Student: The target is a regulatory helix-turn-helix protein of the LysR family, from Thermoactinomycetaceae, and the binder is a nanobody. What is the target, and where does the nanobody sit?
Target sequence: MEIYQLRYFLTIVKCKNFTKAAKQLHITQPALSKQMKCLEEEMRQKLLLRTRKGVQLTPEGKLLKKHAETILMEVEKVNQYIKKESV
Starting nanobody: QVQLVESGGGLVQPGGSLRLSCAASGSIDSLDFMGWYRQAPGEQRESVASMLSEENIYYADSVKGRFTISRDNAKNTVALQMNSLKPEDTAVYYCHARQFGYLGTEPYWGQGTQVTVSS

Predicted starting complex, target first:
Amino acid sequence: MEIYQLRYFLTIVKCKNFTKAAKQLHITQPALSKQMKCLEEEMRQKLLLRTRKGVQLTPEGKLLKKHAETILMEVEKVNQYIKKESV
Amino acid sequence: QVQLVESGGGLVQPGGSLRLSCAASGSIDSLDFMGWYRQAPGEQRESVASMLSEENIYYADSVKGRFTISRDNAKNTVALQMNSLKPEDTAVYYCHARQFGYLGTEPYWGQGTQVTVSS
């Protein structure tokens, strides 16, 4: 499980659409879909479901979303404490 | 390109309150992290608050309990409610955002808004 896969996963959840998420991430939709399949294979669980209303979370997907947000907040704290970012 | 525009700064007496607002505009659908930094003259820029979701909010220790961050994802806006202001809160406050990307995150900065707390 890689940090970039968590960013991709959360972007899909936010956009509710693989094509829109891929545009925001500046990657192709097939590349994004492949990464989510790899993540689901590693977790041995379905995380995302396609529905008429767009992409939805499974119960396992909801659990991952909660933990992924916590992990990425810790990454952001590292950026805040260590990196100085230009304006 | 994304532009962040702050508003709501000004002069206030110690113990007073201010509400800062930041609107994002440009060629984006949504931002991932949104938050606030501040910089006093001669000091390094420091994080004040950052928000990824309602369940994941960071506050600097110096402002915890006094400042509240909130956002409206539909409007791509973030706000900072600042209560019980102290002279040490005097700084330029910058809206800050990050968007998830292929290799990392893309940062965006506002122009800054002055907050002055003095008697």
């Amino acid at each position: 499980m890689e940090i970039y896969q968590l960013r991709y996963f959360l972007t899909i959840v936010k956009c509710k659409n693989f094509t829109k998420a891929a545009k925001q991430l500046h990657i192709t939709q097939p590349a994004l879909s492949k990464q989510m399949k790899c993540l689901e294979e590693e977790m041995r669980q379905k995380l995302l479901l396609r529905t008429r209303k767009g992409v939805q979370l499974t119960p396992e997907g909801k659990l991952l979303k909660k933990h992924a947000e916590t992990i990425l907040m810790e990454v952001e704290k590292v950026n805040q404490y260590i990196k100085k970012e230009s304006v | 390109q994304v532009q962040l525009v702050e508003s709501g700064g000004g002069l206030v007496q110690p113990g007073g309150s201010l509400r800062l607002s930041c609107a994002a505009s440009g060629s984006i659908d949504s931002l991932d992290f949104m938050g606030w930094y501040r910089q006093a003259p001669g000091e390094q820029r420091e994080s004040v608050a950052s928000m990824l979701s309602e369940e994941n909010i960071y506050y600097a220790d110096s402002v915890k309990g006094r400042f509240t961050i909130s956002r409206d994802n539909a409007k791509n806006t973030v706000a900072l409610q600042m209560n019980s202001l102290k002279p040490e809160d005097t700084a330029v406050y910058y809206c800050h955002a990050r968007q998830f990307g292929y290799l990392g995150t893309e940062p965006y900065w506002g122009q800054g808004t002055q907050v002055t707390v003095s008697s």

Tutor: LysR-family regulators use a domain like this to bind DNA. The modeled site is mostly helical: target residues Y4 to K14, Q24 and L25, and K65 to Y81, plus the loop residues H26 and I27 and the tail from K84 to V87. It mixes greasy patches (L10, L72, M73) with charges of both signs (R7, K14, E69, E76, E85). All three binder CDRs and some framework residues meet it. Both the structures and the effects on binding are computed estimates, and no experiment has tested them. Numbering simply counts along each chain, not by an antibody scheme.

Student: The first candidate changes the starting design in two places, N56T in CDR2 and F100W in CDR3. How does it fare?

Tutor: It is computed to be favorable, a plain gain, so both changes carry forward. Binder N56 hydrogen-bonds to target E69; T56 keeps that bond and adds contact with M73. W100 rests against R7, L10 and L72, just as F100 does. The larger aromatic surface may help there, but the two changes are not separated.

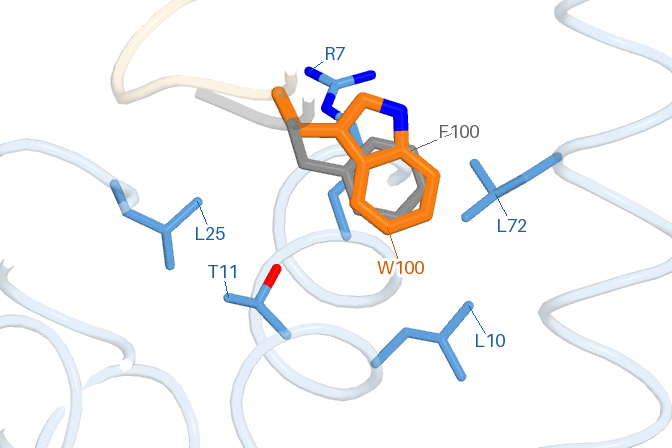
F100W, with the old side chain in gray, the new one in orange and target residues R7, L10, T11, L25 and L72 in blue. The close-ups each come from a single predicted structure, whose polar contacts are dashed; a bond that most other predictions lack is treated as absent in the text.

Student: Next is G101I, beside that tryptophan in CDR3.

Tutor: A plain predicted gain, and I101 joins the working design. The contacts explain little: G101 grazes Y8 and L25, while I101 makes equally light contact with Q24, L25 and H26. Perhaps the added greasy side chain helps by covering more surface.

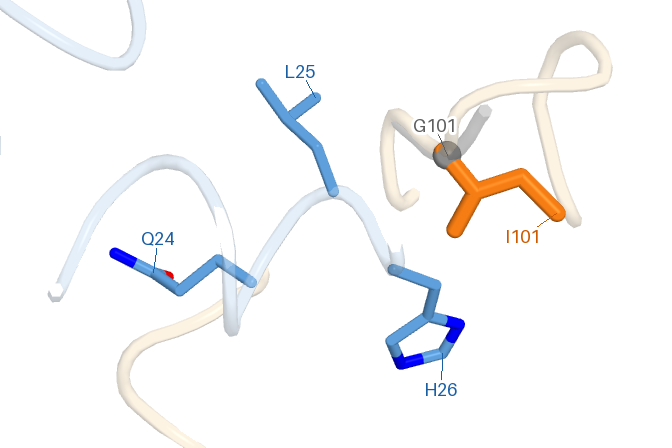
G101I, with target residues Q24, L25 and H26.

Student: What about L52I in CDR2, a swap between two greasy side chains of similar size?

Tutor: The predicted effect is negative, so L52 stays. L52 touches E69, and I52 reaches L72 and M73 as well. H96 also gains a hydrogen bond to E76, but F33 loses its contact with L72. Perhaps the new side chain intrudes on F33's place.

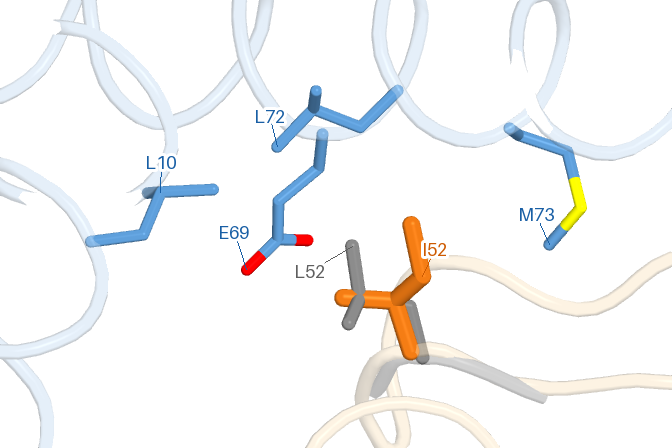
L52I, with target residues L10, E69, L72 and M73.

Student: Then Y102W, one aromatic for another in CDR3?

Tutor: It is computed to be neutral, and the working design keeps Y102. Both residues touch H26 and I27 and share a backbone-to-backbone hydrogen bond with L25. W102's backbone adds a bond to Y8, with no visible benefit. Swapping one large aromatic for another probably changes too little to matter.

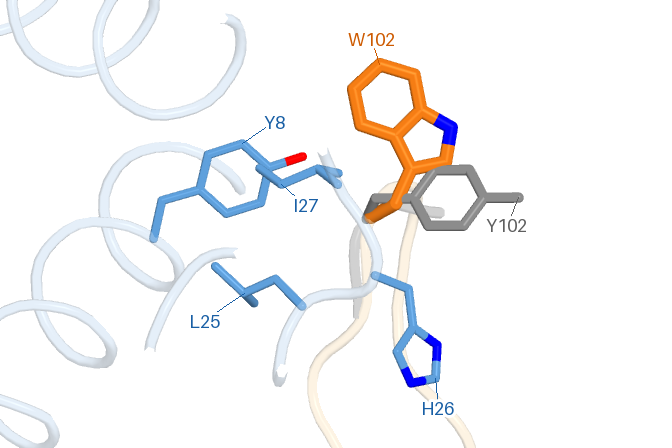
Y102W, with target residues Y8, L25, H26 and I27.

Student: Now a pair: D29E in CDR1, which keeps the charge but lengthens the side chain, and T105I in CDR3.

Tutor: A large predicted loss, so neither is kept. The listed contacts don't account for its size. Residue 29 bonds to K14 through its backbone before and after, and residue 105 touches R7 either way. Only R98's contact with N79 disappears, and the pair can't show which change does the harm.

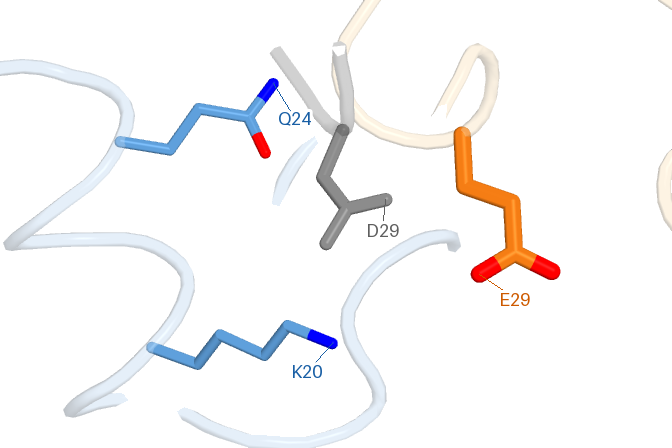
D29E, with target residues K20 and Q24.

Student: D29N comes next, removing that charge, together with Y102W again.

Tutor: The pair is computed to make no real difference, and the working design stands. N29 keeps the backbone bond to K14, which doesn't depend on the side chain's charge. W102 keeps its backbone bond to L25, gains one to Y8, and trades contact with H26 for contact with Y8.

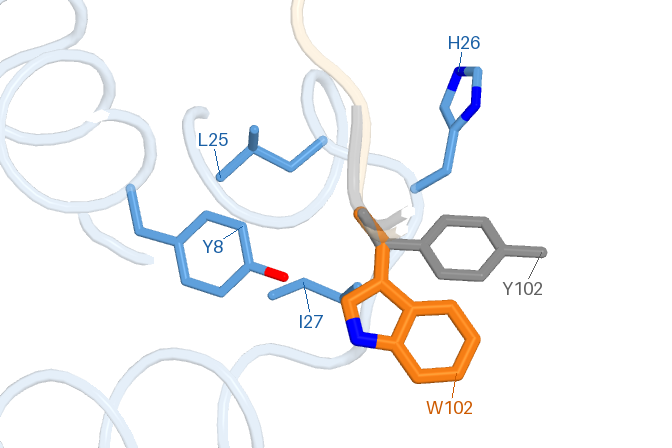
Y102W, from the candidate that also carries D29N, with target residues Y8, L25, H26 and I27.

Student: And D32W in CDR1 with Y58K in CDR2?

Tutor: This is a large predicted loss, and both are dropped. In the working design D32 forms a salt bridge with K14, while Y58 lies against M73 and K77 and hydrogen-bonds to Y81. With both changed, the model can't place the binder reliably, so there are no new contacts to compare. Charge is a likely reason: tryptophan can't pair with K14, and K58 would sit near the like-charged K77.

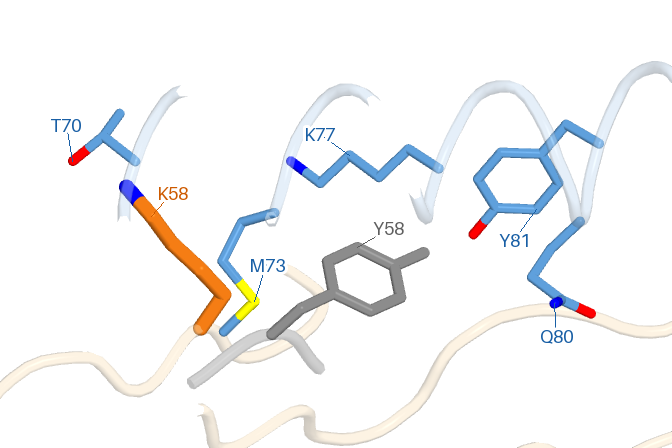
Y58K, with target residues T70, M73, K77, Q80 and Y81.

Student: Back to position 102: Y102G removes the side chain altogether.

Tutor: The predicted effect is positive, a plain gain, and G102 enters the working design. The tyrosine's contacts with H26 and I27 go, but the backbone bond to L25 stays and another forms to Y8. Nearby, I101 now rests against H26, while L103 touches Y4 and bonds to R7 through its backbone. Losing the bulk may let this loop settle closer; tryptophan, as bulky as tyrosine, brings no such gain.

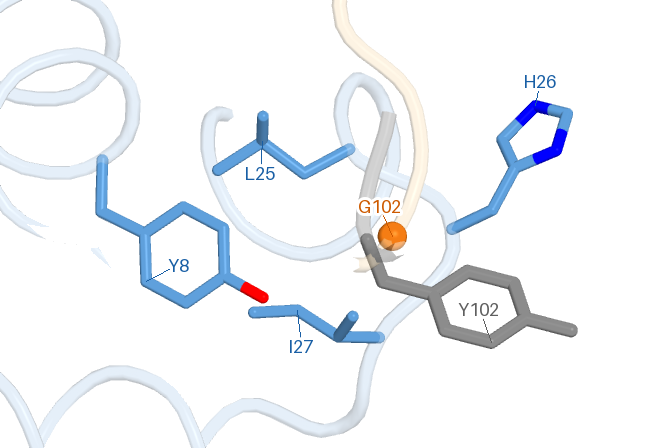
Y102G, with target residues Y8, L25, H26 and I27.

Student: T56Y puts a large aromatic at the CDR2 position changed earlier.

Tutor: It is computed to be unfavorable, so T56 stays. Y56 still touches E69 and M73 and adds T70, but the hydrogen bond to E69 is lost. So are S47's contact with Q80 and Y58's bond to Y81. The side chain is probably too large to fit without disturbing its neighbors.

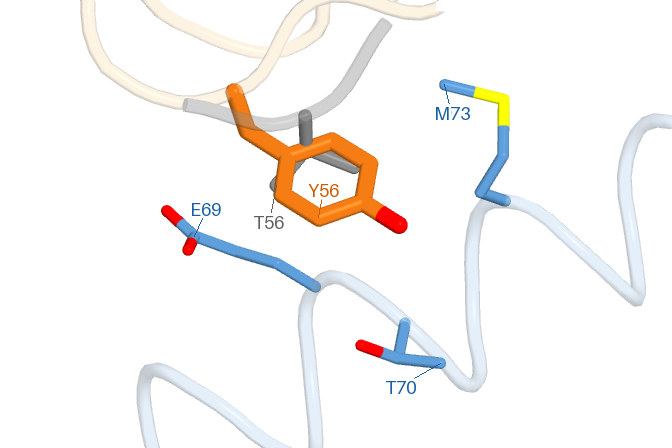
T56Y, with target residues E69, T70 and M73.

Student: S30D, in CDR1, adds a negative charge.

Tutor: No predicted gain or loss, and S30 remains. S30 rests against Q24, whereas D30 only grazes it. Q44 picks up a hydrogen bond to K84. With its only partner here uncharged, the new charge has little to work with.

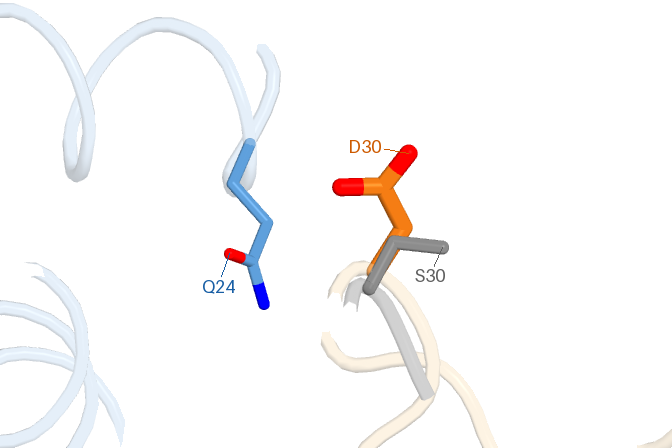
S30D, with target residue Q24.

Student: Two CDR3 changes follow, R98K and L103P.

Tutor: Together they give a predicted loss, and neither is carried forward. R98 forms salt bridges with both E76 and E85 and touches N79; K98 keeps only E76. P103 holds on to L103's contact with Y4 and its backbone bond to R7, while P107 loses touch with E85. Arginine's larger charged group may serve two acids better than lysine's, though the pair doesn't isolate it.

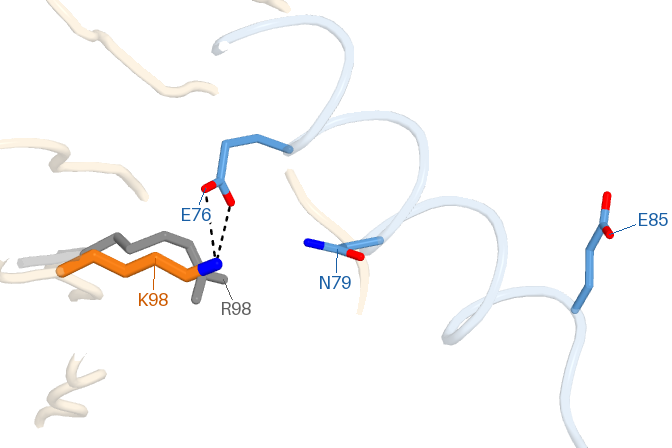
R98K, with target residues E76, N79 and E85.

Student: I57Y in CDR2 comes with P107R in CDR3, which places a positive charge near E85.

Tutor: That too is computed to be unfavorable, and the working design is unchanged. R107 does form a salt bridge with E85, and Y57 brushes M73 as lightly as I57 does. R98 loses its contact with N79. The contacts don't really explain the result, which shows that an added salt bridge is no guarantee of a better prediction.

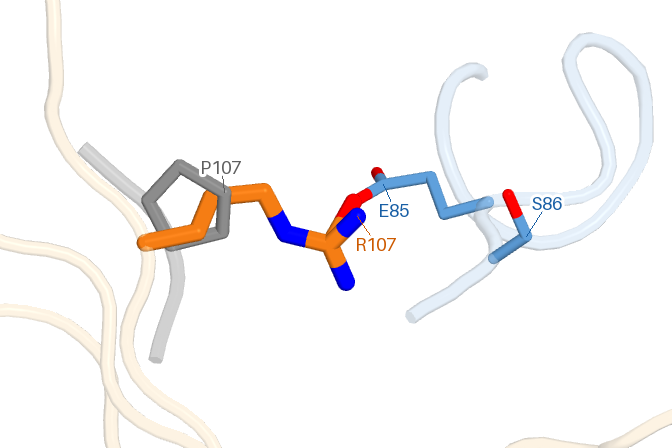
P107R, with target residues E85 and S86.

Student: What do L31A in CDR1 and S53F in CDR2 do together?

Tutor: They bring a large predicted loss, so L31 and S53 stay. L31 barely meets K14, and A31 has no steady contact at all. S53's hydrogen bond to E69 gives way to F53 lying against L10 and K14. D29's backbone bond to K14 also goes, as do F33's contact with E76 and S47's with Q80. New contacts from I57, Y94 and H96 don't make up for this. A likely factor is that phenylalanine has no polar group to offer E69.

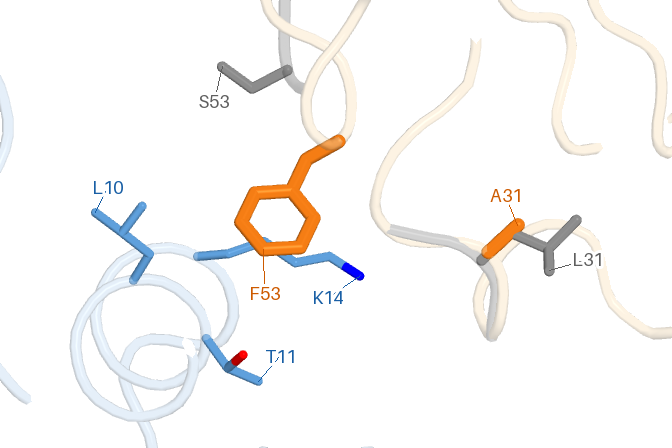
S53F and L31A, the old binder laid onto the new pose, with target residues L10, T11 and K14.

Student: Y58F removes only a hydroxyl in CDR2, and W100D puts an acid in CDR3.

Tutor: The pair is computed to be strongly unfavorable, and both are rejected. Y58 touches M73 and K77 and bonds to Y81; W100 covers R7, L10 and L72. With both altered, the modeled placement is again unreliable. An acid suits the leucines poorly, and F58 can't make the hydroxyl's bond, but the two effects can't be told apart.

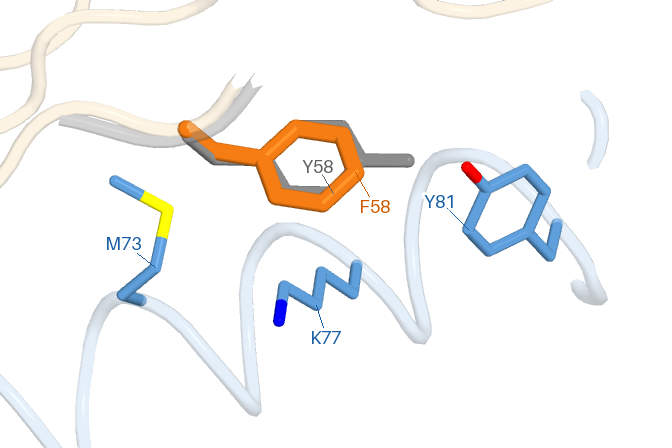
Y58F, laid onto the earlier design's pose, with target residues M73, K77 and Y81.

Student: S50N and L52M both fall in CDR2.

Tutor: A predicted loss, so S50 and L52 remain. N50 still touches M73. M52 reaches L72 and M73 as well as E69, yet F33 again loses L72, as it does with I52. S47 and T56 lose contacts too, while D32, Y94 and W109 gain some. Crowding around F33 would fit both replacements of L52.

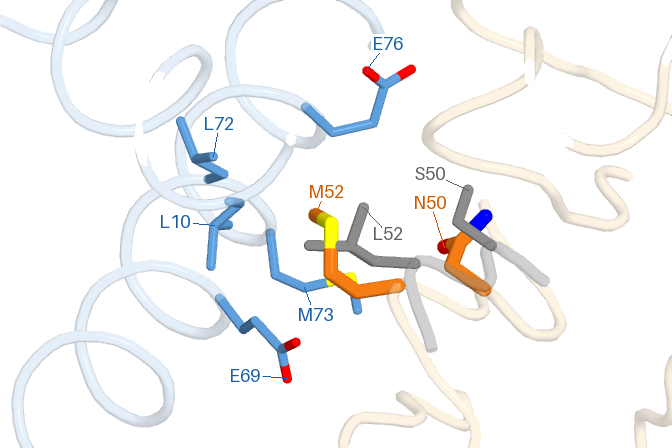
L52M and S50N, with target residues L10, E69, L72, M73 and E76.

Student: And F33R, in CDR1, facing E76?

Tutor: The predicted effect is strongly negative, and F33 stays. R33 gains a salt bridge with E76 and still touches M73, but contact with L72 is lost, and R98 no longer rests against E76 or N79. A charged side chain probably suits this greasy spot less than an aromatic one.

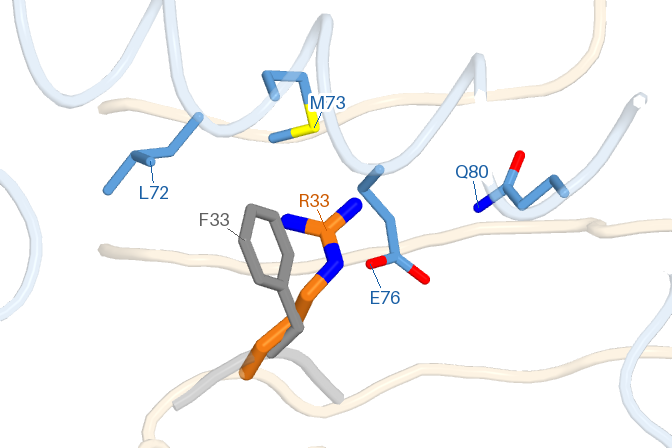
F33R, with target residues L72, M73, E76 and Q80.

Student: So which design stands at the end?

Tutor: The one carrying N56T, F100W, G101I and Y102G, with a large predicted gain over the starting design.
Final design: QVQLVESGGGLVQPGGSLRLSCAASGSIDSLDFMGWYRQAPGEQRESVASMLSEETIYYADSVKGRFTISRDNAKNTVALQMNSLKPEDTAVYYCHARQWIGLGTEPYWGQGTQVTVSS

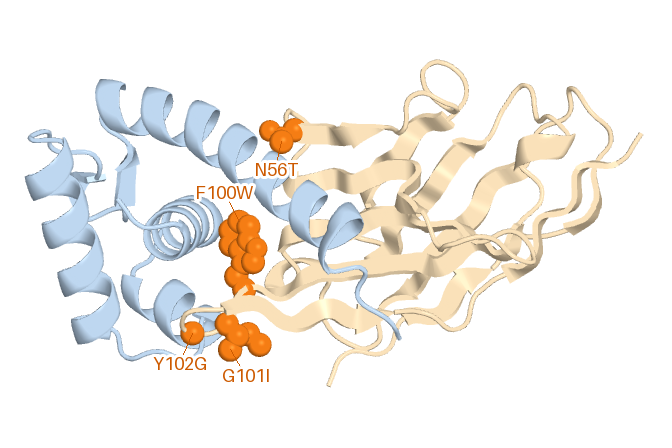
The whole final complex, target in pale blue and binder in pale orange, with the side chains that differ from the start as orange spheres.

Student: What does this target want from a binder?

Tutor: The predictions favor an aromatic at 33, against L72 and M73; arginine there fares badly. They favor a large aromatic at 100, over R7, L10 and L72, though W100's gain arrives with T56 and D100's loss with F58. At 56, a small side chain that bonds to E69 is preferred to tyrosine. L52 is best left alone, since isoleucine fails by itself and methionine fails alongside N50. In CDR3, I101 beside a slim G102 is favored, with backbone bonds to Y8 and L25.

For charge, D32 facing K14 and R98 facing E76 and E85 look worth keeping, as do Y58 and S53 for their hydrogen bonds, but these were changed only in pairs, so the evidence is weaker. What to avoid is bulk that displaces neighbors, and charge placed on the greasy patch. E55 sits near the like-charged E69, and no candidate tests a replacement.